# Redesigning a minibinder for a Dasania acyl-CoA thioesterase

The target is an acyl-CoA thioesterase from Dasania.

Target sequence: MNANSDLDDQAPTPNGDLMLQTVAMPADTNPAGDIFAGWLVSQMDIAGAIKAVNVTHTRVVTVAIDSMHFLTSVRIGSVVSCYAEVVEVGRTSVRVKMEVWIDYHNSPEPIKVTECEIVYVSVNPQGQTVPIEQ

Starting binder sequence: DAAYEAFLRFAGNIKQSFEVFKELGIPITDERYEINADAIRDYAKMALPEDQEKFEKAAEEFIEELEEIKNQ

Modelled complex:
């Protein structure tokens, strides 16, 4: 039993680097005020692409979104944080683990709401696949 | 073009988020500002070479607006 586990550094914490931190807006909701999943996907894809370009130093294109899980709904006014971690670099591809966490402005404890892995492929300006230089 | 309009929506979303943070009393910390400013810059860097100057100019304008909101 760890007596220090009651401190804030013992709570579950996000994996990866914080890439984006915004608020969920009314225009992206269903009539009940829940954020459409498509909006969350777009945030993850943008954040993931930025992370991938830091590795490839090229244009990238999204080729797969794997293992997507929506663990809870996101309400209007939630502070949404997107985290990204490179988990594999292939010859032409980068696999990025994405996590999305929320805070409600009245709640200090963040909650993970989404995770997935996104695969990006390195391309030249003409859109042709090119090797990632290491 | 469609890529530029997507950028404007993305950066505009971040700006609107800052306005909402202020309205709700959620702190705009240096870290929150830096993360989002970097996201705007990095998105702009993904533009095709012929469009880079246009995207970068727009990115800097959004970042100036974020800084103004943060300092209000």
């Amino acid at each position: 039993m760890n007596a220090n586990s009651d401190l804030d550094d013992q709570a579950p914490t996000p994996n990866g680097d914080l890439m984006l931190q915004t608020v969920a807006m009314p225009a992206d909701t269903n009539p009940a005020g829940d954020i459409f999943a498509g909006w969350l996907v777009s945030q993850m894809d943008i954040a993931g692409a930025i992370k991938a370009v830091n590795v490839t130093h090229t244009r990238v294109v999204t080729v797969a979104i794997d293992s997507m899980h929506f663990l809870t709904s996101v309400r209007i006014g939630s502070v949404v944080s997107c985290y990204a971690e490179v988990v594999e670099v292939g010859r032409t591809s980068v696999r990025v683990k994405m996590e999305v966490w929320i805070d409600y402005h009245n709640s200090p404890e963040p909650i993970k709401v989404t995770e997935c892995e996104i695969v990006y492929v390195s391309v030249n300006p003409q859109g042709q696949t090119v090797p990632i230089e290491q | 073009d469609a890529a530029y309009e997507a950028f404007l929506r993305f950066a505009g979303n971040i700006k609107q988020s800052f306005e909402v943070f202020k309205e709700l009393g959620i702190p705009i910390t240096d870290e929150r500002y830096e993360i989002n400013a970097d996201a705007i810059r990095d998105y702009a860097k993904m533009a095709l070479p012929e469009d880079q100057e246009k995207f970068e100019k727009a990115a800097e304008e959004f970042i100036e607006e974020l800084e103004e909101i943060k300092n209000q």

Every structure and outcome here comes from computation, not from measurement.

## I26S

The first variant puts serine in place of I26, a binder loop residue that only grazes the target's V79. In this model, I26S appears to leave the binder far worse at binding the target.

The variant cannot be placed on the target with confidence. Such a faint contact hardly explains the loss, though the isoleucine may help hold the binder's own fold together. The starting design stays.

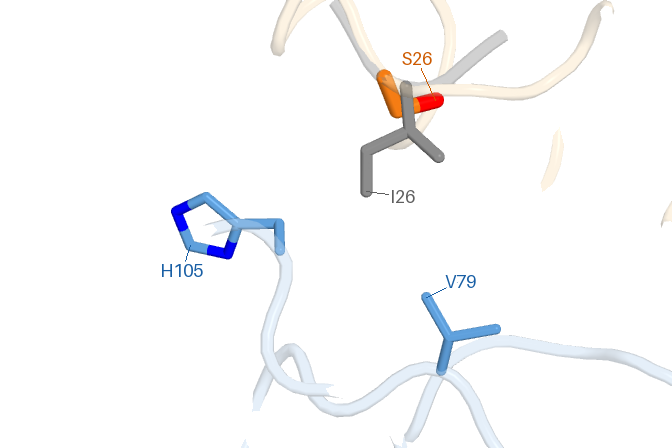
I26S laid onto the earlier design's pose, with the old side chain in gray, the new one in orange and target residues V79 and H105 in blue. In every panel, a dashed line is a polar contact in that particular model; the text counts only contacts that most of the models share.

## I35V

I35, on the binder's second helix, rests against the target's strand residues L18, M19 and L20. If it is shortened to valine, the binder is predicted to bind more strongly.

V35 keeps the same partners, and the binder's E31 now reaches target L18. Valine is branched and hydrophobic like isoleucine but a carbon smaller, which may let the helix settle closer to the strand. This becomes the best design so far.

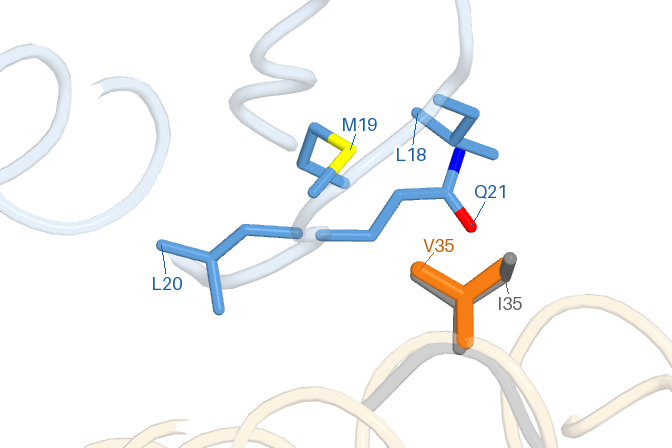
I35V beside target residues L18, M19, L20 and Q21.

## F21L

On the binder's first helix, the ring of F21 lies against the target's T22, V23 and V79. The sequence containing F21L is predicted to bind much more loosely than the best design so far.

Of those partners, leucine reaches only V23, and the binder's V20 loses its own contact with V23. With the surrounding residues as they are, the smaller side chain probably leaves this patch poorly filled. The change is set aside.

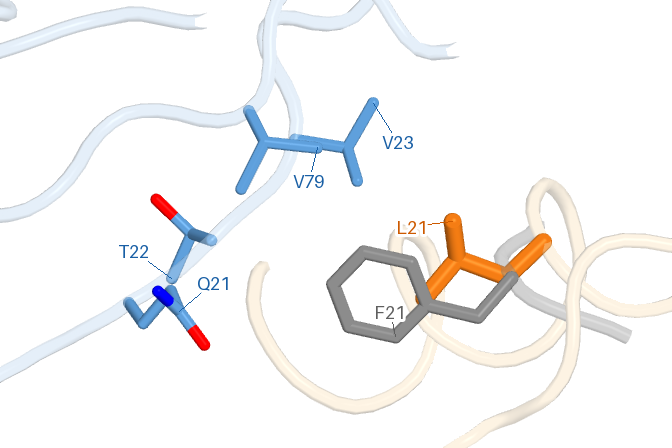
F21L with target residues Q21, T22, V23 and V79.

## F21L+I26E

This variant pairs the same leucine with a glutamate at binder I26, which in the best design so far leans on the target's H105. Once F21L+I26E is introduced, the binder is expected to bind far more loosely.

L21 again touches only target V23, which the binder's V20 again loses. E26 just brushes H105, while the binder's R32 adds packing against target Q21. F21L alone already produces a large drop, so the glutamate's share is unclear. The pair is dropped.

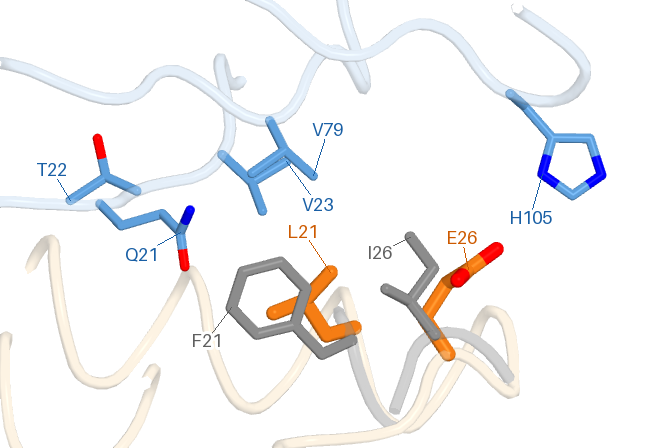
F21L+I26E with target residues Q21, T22, V23, V79 and H105.

## Q16E

Q16, on the binder's first helix, sits against M25 in a target loop. With Q16E, the predicted affinity stays about where it was.

Glutamate has nearly the shape of glutamine and keeps the M25 contact, which suggests that charge matters little here. The best design so far retains Q16.

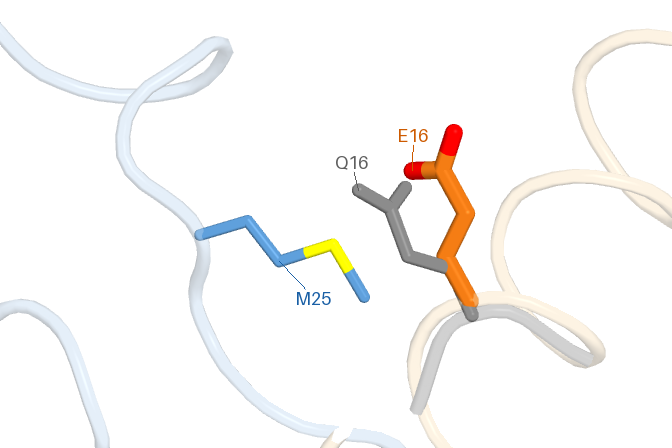
Q16E next to target residue M25.

## S17I+D42N

The binder's S17, on the first helix, nestles against target T22 and V23 and hydrogen bonds to the V23 backbone. Its D42, on the second helix, touches target I50. In this model, S17I+D42N appears to make binding much worse.

No reliable bound structure emerges. Isoleucine lacks serine's hydroxyl and needs more room, so it plausibly both removes the hydrogen bond and crowds the strand. D42N could also contribute, and neither change is kept.

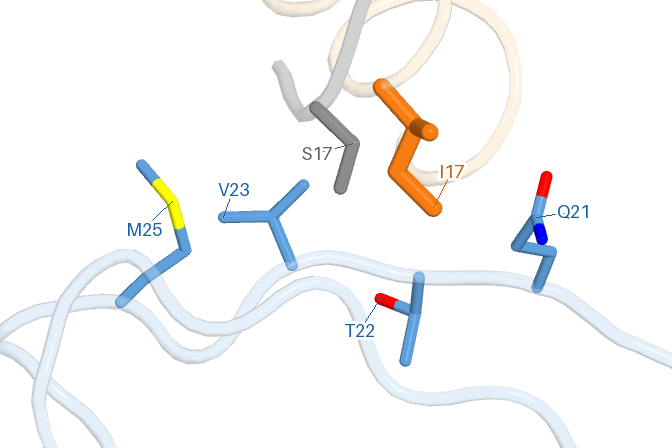
The S17I change with target residues Q21, T22, V23 and M25.

## R32M

From the binder's second helix, R32 makes a hydrogen bond to the target's Q21. If methionine takes its place, the binder is predicted to bind less strongly.

M32 lies against Q21 without the hydrogen bond, and farther along the helix Y43 loses contact with target I46. That distant loss hints that the helix sits differently in this sequence, so the missing bond need not be the cause. The variant is not carried forward.

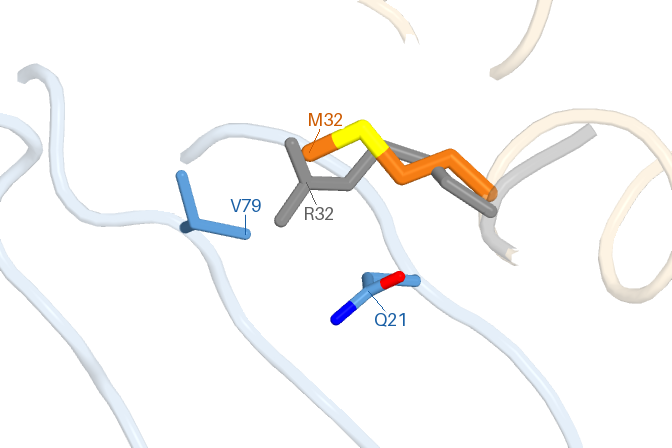
R32M near target residues Q21 and V79.

## A39V

A39, also on the binder's second helix, makes only glancing contact with the target's M19, L20 and I50. The sequence containing A39V binds far more loosely in the prediction.

Valine touches those residues just as lightly, while the binder's N36 stops packing against target Q21. The extra bulk may prop the helix away from the target instead of filling a gap. Alanine stays.

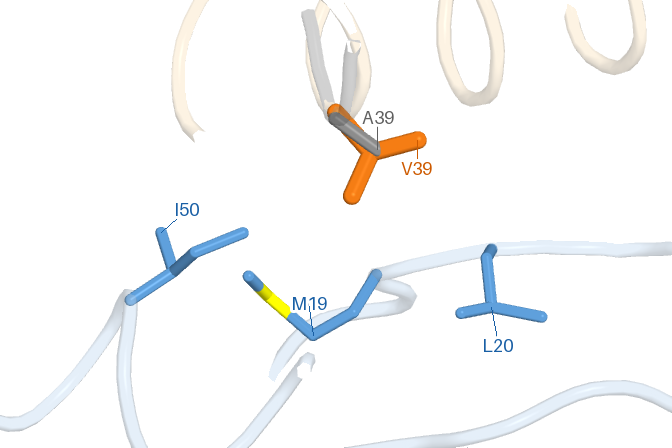
A39V among target residues M19, L20 and I50.

## F21R

Here arginine replaces the binder's F21, the ring that covers target T22, V23 and V79. Once this change is made, the binder is expected to hold the target much more loosely.

The model finds no convincing way to seat the variant. A likely reason is the cost of burying a charged group against a patch made largely of valines. The best design so far is unchanged.

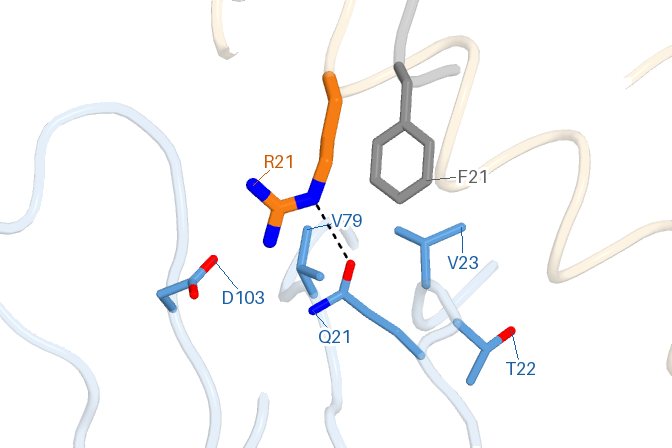
F21R with target residues Q21, T22, V23, V79 and D103.

## S17I+V35L

This variant alters the binder's S17, which bonds to the backbone of target V23, and V35, which meets target L18, M19 and L20. With S17I+V35L, the computed affinity falls steeply.

The bound arrangement is too uncertain to read contacts from. Both variants containing S17I fare this way, which casts suspicion on it, but neither isolates it. Leucine also branches differently from valine and might fit the strand poorly. Both changes are discarded.

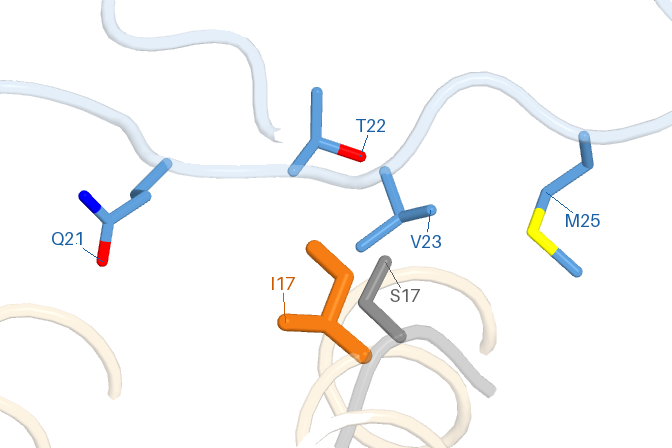
The S17I change of this pair, with target residues Q21, T22, V23 and M25.

## R32Q

The binder's R32, hydrogen bonded to target Q21, now becomes a shorter, neutral glutamine. In this model, R32Q appears to leave the binder far worse at binding.

Q32 still hydrogen bonds to Q21 and also packs against it, although the binder's E31 loses target L18. These contacts do not readily explain so large a drop, but they suggest that a hydrogen bond here is not enough. R32 remains in the best design so far.

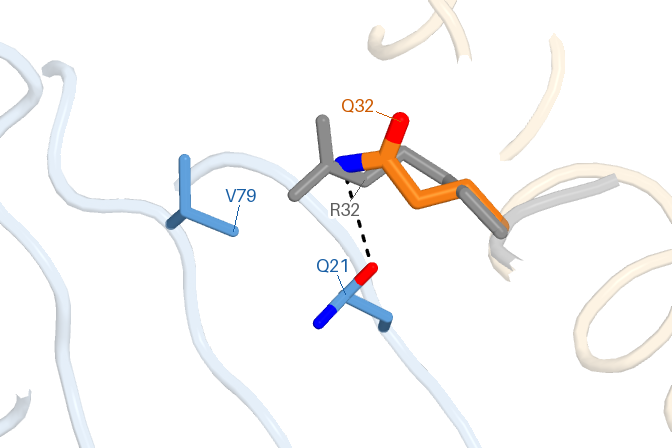
R32Q near target residues Q21 and V79.

## M46I

At the end of the binder's second helix, M46 lies across A49, I50 and V53 on a target helix. If it is changed to isoleucine, the binder is predicted to bind about as strongly.

The new side chain meets the same residues, so this hydrophobic surface seems to accept either a flexible or a branched partner. With no clear gain, methionine stays.

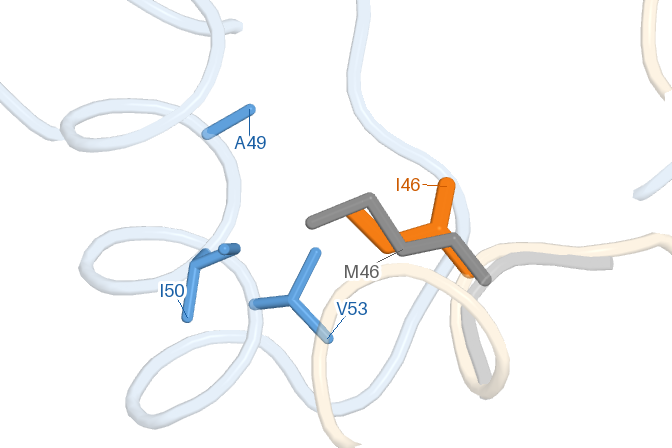
M46I against target residues A49, I50 and V53.

## F21L+R32M

Two binder changes seen earlier now come together. F21 covers the target's T22, V23 and V79, and R32 hydrogen bonds to the target's Q21. The sequence containing F21L+R32M is predicted to bind more tightly, even though each change is harmful alone.

The contacts look much like those of the single changes: L21 touches V23, M32 rests on Q21, and the binder's V20 loses V23. This time, however, binder Y43 keeps its contact with target I46.

That does not fully explain the reversal. Both positions lie near target Q21 and V79, so leucine and methionine may fit that shared space in a way neither mixed pairing can. The pair is carried forward with I35V as the best design so far.

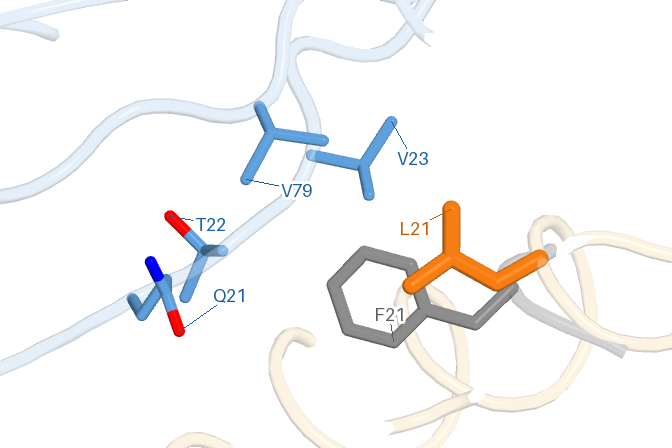
The F21L change of this pair, with target residues Q21, T22, V23 and V79.

## A3E

Near the start of the binder's first helix, A3 has no consistent contact with the target. Once it becomes glutamate, the binder is predicted to bind more tightly.

E3 forms a salt bridge with R59 in a target loop. R59 also gains a hydrogen bond to the backbone of binder M46 and a contact with binder L48. The glutamate may hold this flexible arginine where other binder residues can engage it. A3E joins the best design so far.

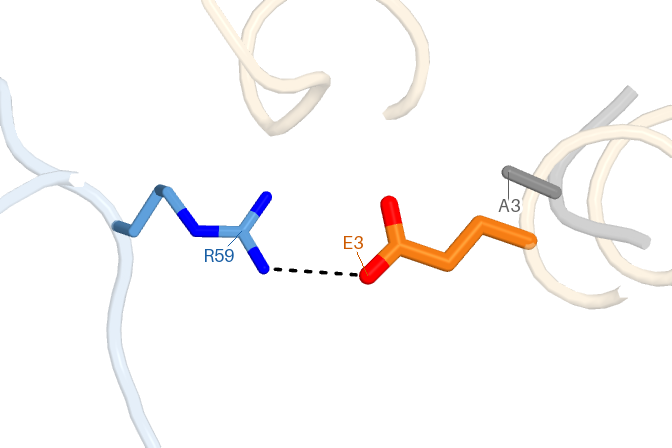
A3E with target residue R59.

## N36H+D42Y

Both changes fall on the binder's second helix, where N36 hydrogen bonds to the backbone of target Q21 and D42 touches target I50. With N36H+D42Y, the modelled affinity falls sharply.

There is no trustworthy complex to inspect. Histidine may miss the geometry of the backbone bond, or tyrosine may be too large beside I50. Their effects cannot be separated, and neither is kept.

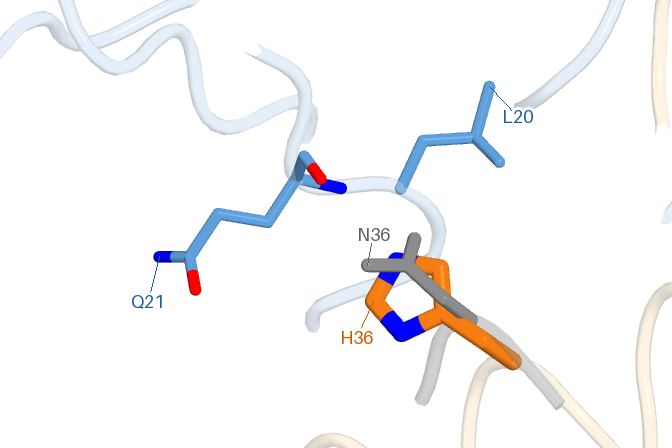
The N36H change with target residues L20 and Q21.

## F10L+P49G

F10, on the binder's first helix, contacts target L20 and I46, while P49, at the start of its third helix, meets target P125. In this model, F10L+P49G appears to weaken binding.

L10 keeps both partners, but G49 makes no lasting contact. The binder's L48 also loses P125, and its M46 backbone loses the bond to target R59. Trading rigid proline for flexible glycine may loosen this corner, though the smaller side chain at position 10 could matter too. The pair is left behind.

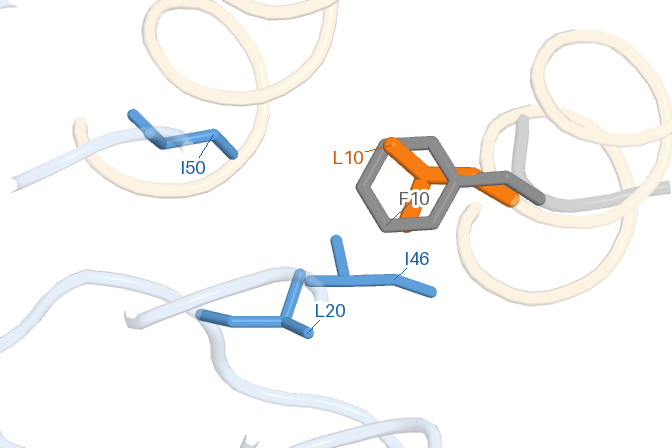
The F10L change with target residues L20, I46 and I50.

## A47R

A47, in the loop after the binder's second helix, lightly brushes target R59. If it is changed to arginine, the binder is expected to bind less strongly.

R47 finds no stable partner, and the bond between the binder's M46 backbone and R59 disappears. A second positive charge nearby may push R59 out of position. Alanine is retained.

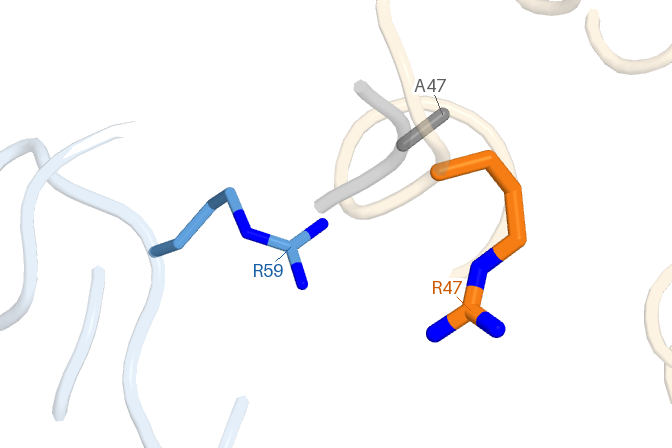
A47R beside target residue R59.

## The final design: A3E+F21L+R32M+I35V

The best design overall carries A3E+F21L+R32M+I35V. It is predicted to bind far better than the starting binder, and its interface is modelled with confidence.

Final sequence: DAEYEAFLRFAGNIKQSFEVLKELGIPITDEMYEVNADAIRDYAKMALPEDQEKFEKAAEEFIEELEEIKNQ

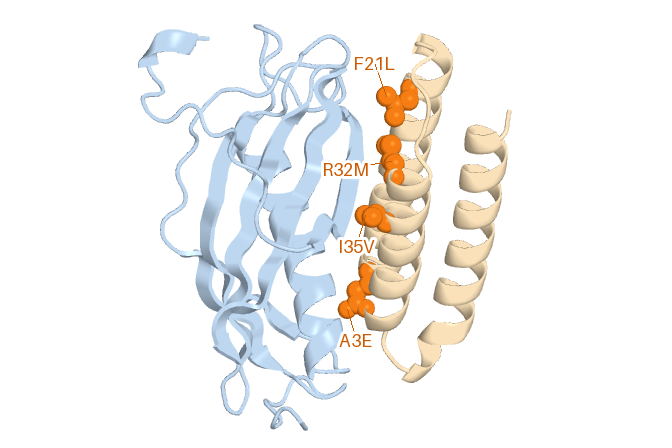
The whole final complex, with the target in pale blue, the binder in pale orange and the side chains that differ from the start as orange spheres.

## What this target wants from a binder

The predictions favor closely fitted hydrophobic side chains along the target's strand from L18 to V23. Binder F10, I14, L21, M32 and V35 supply them, with valine preferred over isoleucine at 35. Positions 21 and 32 are best chosen together, since leucine and methionine help only as a pair. The small polar binder residues S17 and N36 bond to the strand's backbone and look worth preserving, although they are only ever changed alongside other residues.

Around that core, binder D42, Y43 and M46 cover the target's helix, with isoleucine serving about as well at 46. An acidic residue at binder position 3 pairs with target R59, while binder L48 and P49 meet target P125 and binder I26 meets target H105.

On the binder, the predictions disfavor arginine at 21 or 47, glutamine at 32, serine at 26 and the added bulk of valine at 39. They also disfavor the paired changes that enlarge S17 or N36, and the one that combines a smaller residue at 10 with glycine at 49.